# Side-chain swaps in a nanobody against a Sphingomonas DUF2141 protein

A surface that mixes aromatic rings with positive charges poses a double problem: a binder must cover the nonpolar groups while leaving the charged and polar ones with partners or access to water. The site on this Sphingomonas DUF2141 domain-containing protein was such a surface, formed mostly by loops. All structures and binding effects described here were computed, not measured.

Target sequence: MRIGIAWAFAWAAIALAPAASAQIGEDSESCRNGRGPAIQVNVQGLKDRSGELWLELYPANDTDYLRSDTDLVAEGKVFRRTRSRLPAAGDVAICVRVPQPGTYAVLLRHNRIGRDKFSFWSDGAGIPANRALVRSKPSVEQARVVAGAGITTVSVQMQYLRGFGFSPRS

Starting nanobody (VHH): QVQLQESGGGLVQAGGSLRLSCAASGSDDFLYWMTWYRQAPGKQREWVATMADNGSTEYASSVEGRFTLSRDNAKNTVYLQMNSLKPEDTAVYYCNLFEDFNDYWGQGTQVTVSS

Here is the predicted structure of the unmutated complex.
């Protein structure tokens, strides 16, 4: 009677595959299929799942960053907004196509109240540098993404106002 | 383009009152953050009061209890009611709108409080 101690527990370490991020927004297929040039933002620190997530693409200069989309489009300048309702749970990634490899500026918005204008009281925002946002225009250096021919991935921490926690500007 | 127009400044005796107005134009949406600043001669500009886009207000300690913010959304106007004025309230008062991460400034209105 041979007792084979082939209790080789291959504990296949169930390497818990990281939970797949939900790819959201109008351009999600580009990032999902690796069809660049595009920017993927991996979203961190969502307060809740209310409303929509918006990813906005701007020219990478301080004059044009965060200008009116209507003005940028009328002037033939780079602007693109992708948006989606937030999934109820799980990690989130949002994609925006870019016209060509190059340097761009982005803003990630959590539009919690469904208005076109940003609500500092209700909404969230994030930028690639992940520096604390204040009640001033972020510099383009804080918002910059250098996009290649493929999918360029950045992680962005969503930020929200906490009461009147902003200091008066002087 | 958004434009701001302050009004309501003037000369007033100590203990008197003034109401400043800041009217905004050139925006179709009035969900914005409005702040009053003031600058006395030879001093740095100082924060006075802020109205958040939800209508919540915050005041500098030097004016709390004497100054009151209000707004009329139909007129796209924020008001600063200034009561119990003191000579140290003498300054040029500026309104600032912060909308979609952009600052807009008025030209200022002079307030002079005589003793």
């Amino acid at each position: 009677m041979r007792i084979g101690i082939a209790w080789a527990f291959a504990w296949a370490a169930i390497a818990l595959a990281p939970a797949a991020s939900a790819q959201i927004g109008e351009d999600s297929e580009s990032c999902r299929n690796g069809r660049g040039p595009a920017i993927q933002v991996n979203v961190q620190g969502l307060k809740d799942r209310s409303g929509e997530l918006w990813l906005e693409l701007y020219p990478a200069n301080d004059t044009d960053y965060l200008r009116s989309d209507t003005d940028l489009v009328a002037e033939g300048k780079v602007f693109r907004r992708t948006r989606s309702r937030l999934p109820a749970a799980g990690d989130v990634a949002i994609c925006v196509r870019v016209p060509q490899p190059g340097t761009y500026a982005v803003l990630l918005r959590h539009n919690r109240i469904g208005r076109d204008k940003f609500s500092f009281w209700s909404d969230g925002a994030g930028i690639p540098a992940n520096r604390a946002l204040v009640r001033s225009k972020p510099s383009v250096e804080q918002a910059r993404v250098v996009a290649g021919a493929g999918i360029t991935t950045v992680s962005v921490q969503m930020q929200y106002l906490r009461g009147f926690g902003f200091s008066p500007r002087s | 383009q958004v434009q701001l127009q302050e009004s309501g400044g003037g000369l007033v005796q100590a203990g008197g009152s003034l109401r400043l107005s800041c009217a905004a134009s050139g925006s179709d949406d009035f969900l914005y953050w409005m702040t009053w600043y003031r600058q006395a001669p030879g001093k740095q500009r100082e924060w006075v009061a802020t109205m958040a886009d939800n209508g919540s207000t915050e005041y500098a300690s030097s004016v709390e209890g004497r100054f009151t913010l209000s707004r009329d959304n139909a007129k796209n106007t924020v008001y600063l009611q200034m009561n119990s004025l003191k000579p140290e309230d003498t300054a040029v008062y500026y309104c600032n709108l912060f909308e979609d991460f952009n600052d807009y400034w008025g030209q200022g209105t002079q307030v002079t409080v005589s003793s």

Residues were numbered sequentially along each chain, not by an antibody scheme. Each variant was compared with the parent sequence, meaning the best design up to that point.

## CDR2 and the neighbouring loops

Relative to the parent sequence, Asp53Asn made the nanobody a far poorer predicted binder. Asp53, in CDR2, had hydrogen-bonded to the target's Ser119 and to the backbone of its Phe120 and Trp121. The variant could not be placed reliably on the target. Asparagine keeps the size but trades an acceptor oxygen for a donor and loses the charge, suggesting that this site needed the carboxylate.

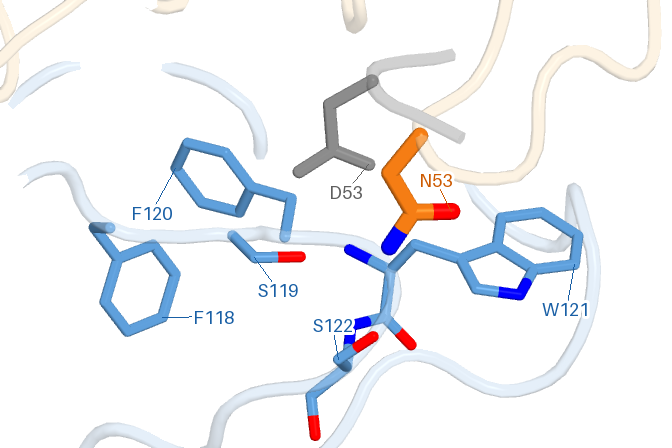
Asp53Asn laid onto the parent pose near target Ser119, Phe120 and Trp121, with the old side chain gray, the new one orange and target residues blue. In every panel, a dashed line is a polar contact in that particular model; a bond that most other predictions lack is treated as absent in the text.

With Asp53Met, predicted binding dropped sharply, and again no dependable pose emerged. A long, nonpolar side chain would probably leave the same target groups without good hydrogen-bond partners.

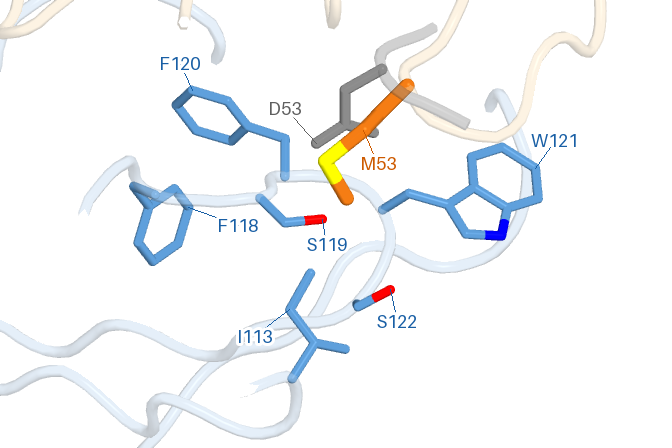
Asp53Met laid onto the parent pose near target Ser119, Phe120 and Trp121.

The combination of Ser27Ile, Thr50Tyr, Asn54Tyr and Phe98Asp seemed to hurt modelled binding badly, leaving the pose uncertain. In the parent, Ser27 had grazed target Lys117, Thr50 had met Phe164, and Asn54 had met Trp121. The binder's Phe98 had rested against target Phe120, Arg135, Ser136 and Arg169. Crowding by the tyrosines or a charge beside Phe120 could have contributed, but no swap was isolated.

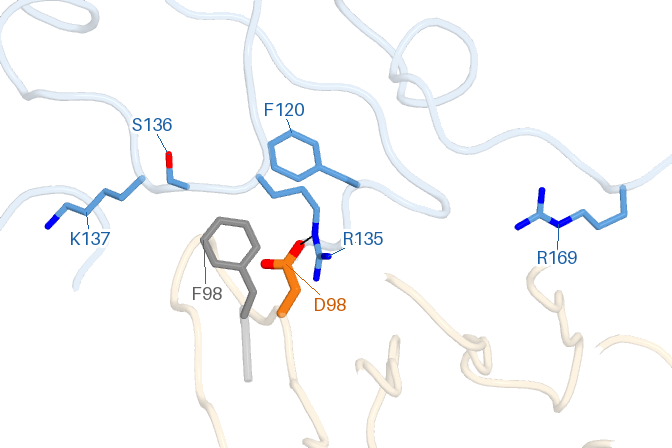
Phe98Asp with target Phe120, Arg135, Ser136 and Arg169.

The Thr57Val variant was predicted to associate more readily than the parent and was carried forward. This CDR2 swap replaced a hydroxyl with a methyl group. Both side chains only brushed target Phe164, so the contacts did not explain the gain.

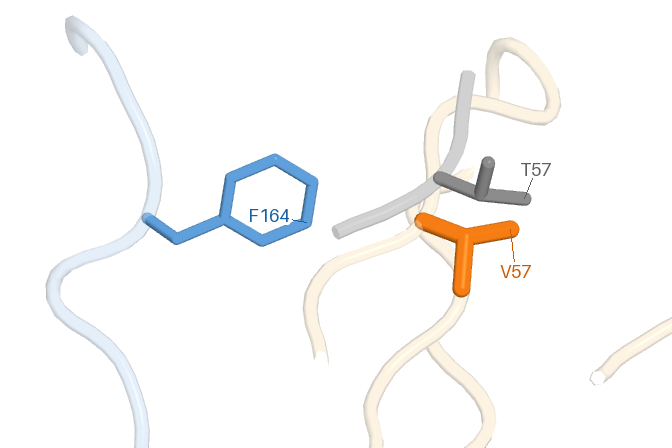
Thr57Val beside target Phe164.

With Asp53Trp, binding was expected to decrease greatly, and the complex had no trustworthy arrangement. The bulky indole could hardly reproduce the aspartate's hydrogen bonds, consistent with a need for a compact, charged acceptor.

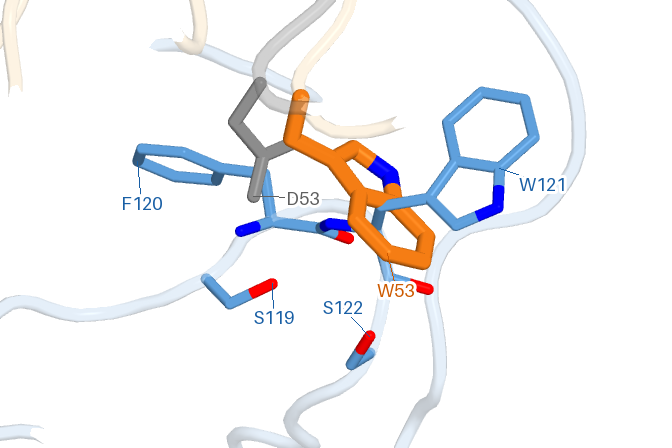
Asp53Trp laid onto the parent pose near target Ser119, Phe120 and Trp121.

## The aromatic residues of CDR3

Phe98Tyr made the modelled binder stick far less tightly. Phe98 had lain against target Phe120, Arg135 and Ser136, whereas the variant found no convincing placement. The added hydroxyl may have been too bulky or too polar for that space.

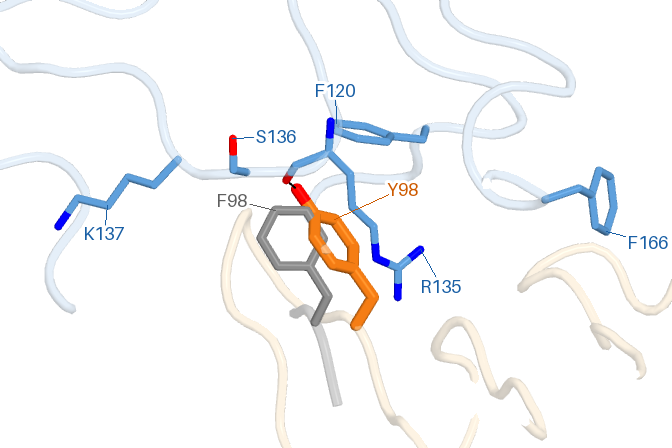
Phe98Tyr with target Phe120, Arg135 and Ser136.

Phe98Leu made the nanobody a better predicted binder and joined Val57 in the parent sequence. Leucine kept the contacts with target Phe120 and Arg135 but gave up Ser136. Together with the tyrosine result, this suggested that a smaller nonpolar group fitted more comfortably and that no ring was required.

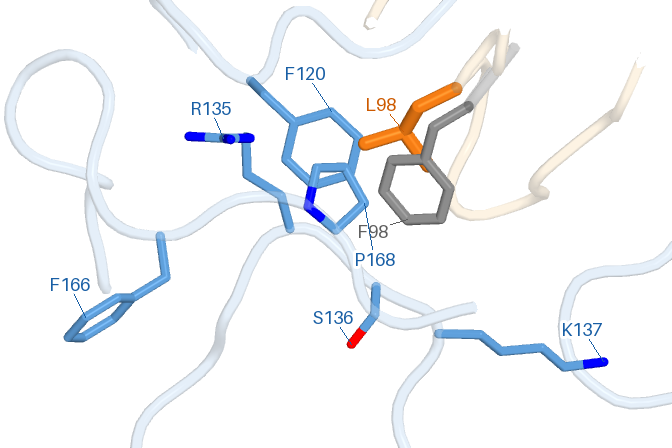
Phe98Leu with target Phe120, Arg135 and Ser136.

Given Phe101Ile, computed binding fell steeply, and no reliable pose remained. The binder's Phe101 had nestled among target Leu66, Leu107, Phe118 and Phe120. Isoleucine is also hydrophobic, but its shorter, branched shape probably could not fill this pocket.

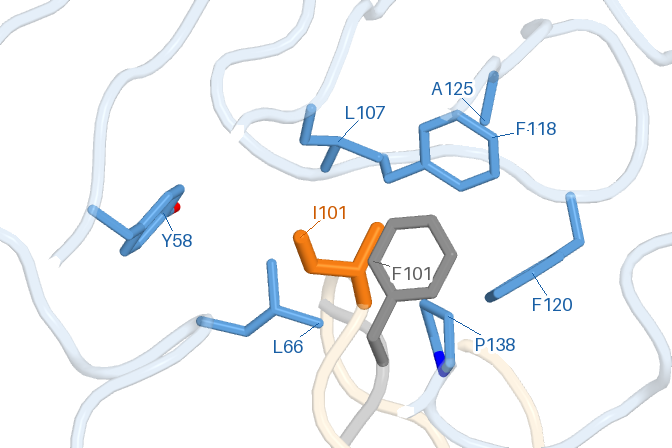
Phe101Ile among target Leu66, Leu107, Phe118 and Phe120.

## The CDR1 edge

Trp33Met appeared to hurt predicted binding. The binder's Trp33 had spanned target Phe120, Trp121, Arg135 and Phe164, and methionine reached all but Trp121. Elsewhere, the binder's Thr35 gained a hydrogen bond to Arg135 and its Asp53 gained packing against Phe120. These evidently did not make up for the broad indole surface.

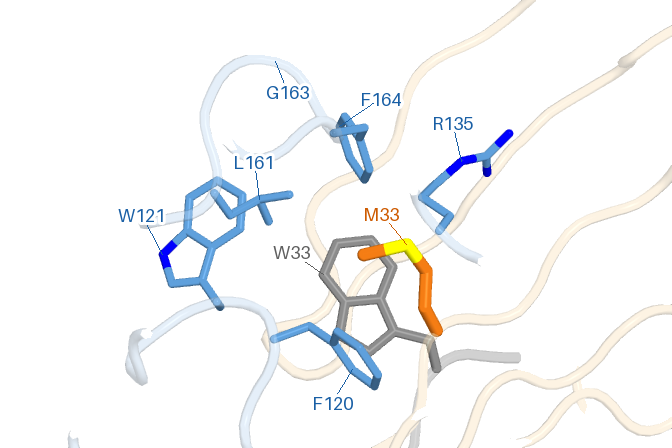
Trp33Met with target Phe120, Trp121, Arg135 and Phe164.

The Ser27Arg variant was predicted to associate less readily than the parent. Ser27 had formed a hydrogen bond with target Lys117 in this parent, and arginine instead put a positive charge beside that lysine. The binder's Asp29 also lost its salt bridge to target Arg115, and its Leu31 lost contact with Lys117 and Ser119. Repulsion may have displaced this stretch of CDR1.

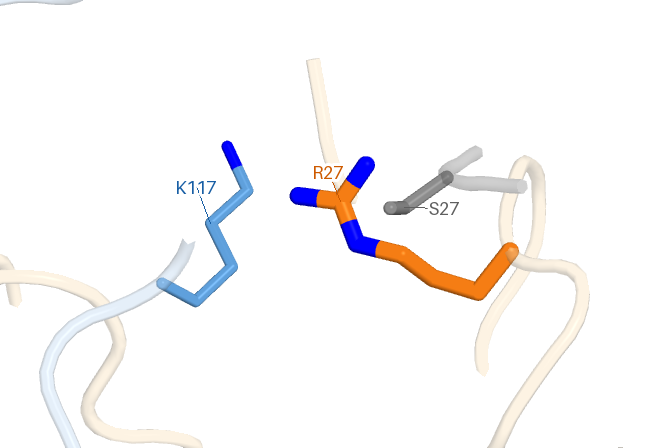
Ser27Arg beside target Lys117.

## Positions across the CDR loops

With Leu31His, Asp53Gln, Glu58Val and Phe101Pro together, binding was expected to decrease greatly. The binder moved to a different pose. Leu31 had contacted target Arg115, Lys117 and Ser119, and Glu58 had contacted Phe164. Now His31 and Gln53 lay by target Gly76, Val58 met Gln100, and Pro101 grazed Arg80. Losing the Asp53 hydrogen bonds and the Phe101 ring was a plausible cause, given the single swaps there, though the four effects could not be separated.

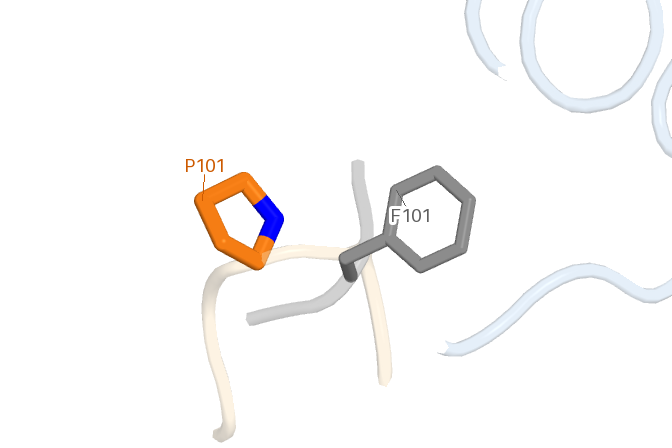
Phe101Pro with the old binder laid onto the new pose and no target residue close enough to be drawn.

Phe30Asn, Glu58Lys, Asn102His and Asp103Ser together made the modelled binder stick more tightly, and all four entered the parent sequence. Position 30 lost a backbone hydrogen bond to target Arg115, while neighbouring Leu31 gained contact with target Ile113. Lys58 still rested on target Phe164, and His102 preserved the hydrogen bond to the backbone of target Leu66. Position 103 had no lasting target contact before or after. These small shifts did not clearly explain the gain, and no single swap could be credited.

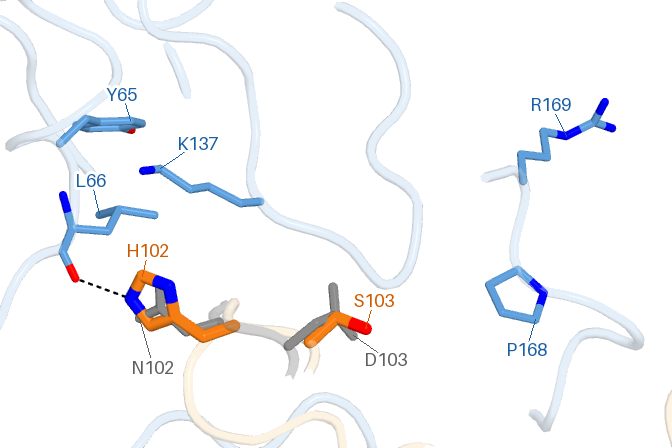
Asn102His and Asp103Ser near target Leu66, Lys137, Pro168 and Arg169.

## Positions facing the target's aromatic cluster

Relative to this parent, Trp33Gln gave a far poorer predicted binder. Packing against target Phe120, Trp121, Arg135 and Phe164 gave way to a hydrogen bond with the backbone of Gly165, and the binder's Leu98 lost contact with Arg135. A polar amide appeared to replace the nonpolar surface much less well than methionine had.

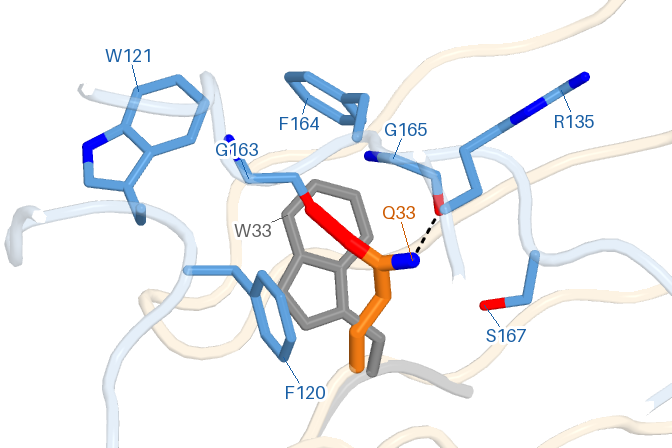
Trp33Gln with target Phe120, Trp121, Arg135, Phe164 and Gly165.

Given Trp33Glu, predicted binding also dropped sharply. Glutamate formed a salt bridge with target Arg135, and the binder's Asp28 gained another with Lys117. However, the indole's packing disappeared, the binder's Asp29 lost its contacts with Arg115 and Lys117, and its Asp53 lost the hydrogen bond to Phe120. Charge pairing apparently could not substitute for covering the aromatic patch.

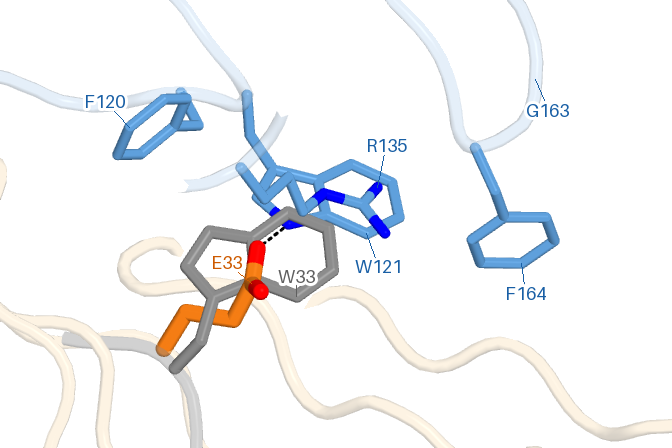
Trp33Glu with target Phe120, Trp121, Arg135 and Phe164.

Phe101Leu seemed to hurt computed binding. Leucine still reached target Leu66, Phe118 and Phe120. It lost the contacts that Phe101 made in this parent with Leu107, Lys137 and Pro138, including a backbone-to-backbone hydrogen bond with Lys137. Like isoleucine, it probably underfilled the pocket, although its penalty was smaller.

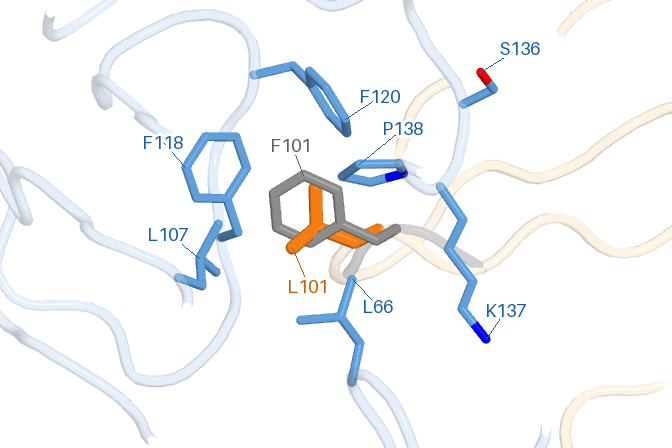
Phe101Leu among target Leu66, Leu107, Phe118, Phe120, Lys137 and Pro138.

## The complete interface

The best design carried Phe30Asn, Thr57Val, Glu58Lys, Phe98Leu, Asn102His and Asp103Ser. It was predicted to bind far better than the starting nanobody, with a confidently modelled interface.

Final sequence: QVQLQESGGGLVQAGGSLRLSCAASGSDDNLYWMTWYRQAPGKQREWVATMADNGSVKYASSVEGRFTLSRDNAKNTVYLQMNSLKPEDTAVYYCNLLEDFHSYWGQGTQVTVSS

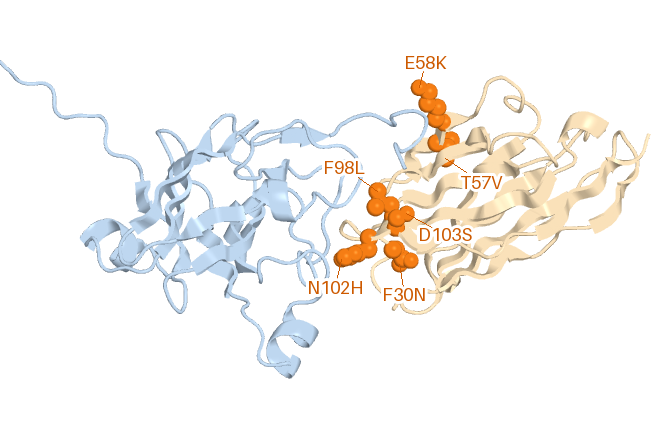
The whole final complex, with the target pale blue, the binder pale orange and the side chains that differ from the start as orange spheres.

## What the target wanted from a binder

The predictions favored three anchors on the binder. Trp33 laid a broad ring across target Phe120, Trp121, Arg135 and Phe164. Asp53 offered a compact carboxylate to target Ser119 and the adjoining backbone. Phe101 filled the hydrophobic pocket lined by target Leu66, Leu107, Phe118 and Phe120. Every replacement tried at these positions lowered predicted binding.

Around the anchors, the predictions favored leucine at binder position 98 and valine at 57. The best design also kept Asp29 and Leu31 against the target's Arg115 and Lys117 loop, though neither was changed alone. The changes to avoid were tyrosine at 98, arginine at 27 beside target Lys117, smaller aliphatic groups at 101, loss of the carboxylate at 53, and polar side chains at 33, even one that formed a salt bridge.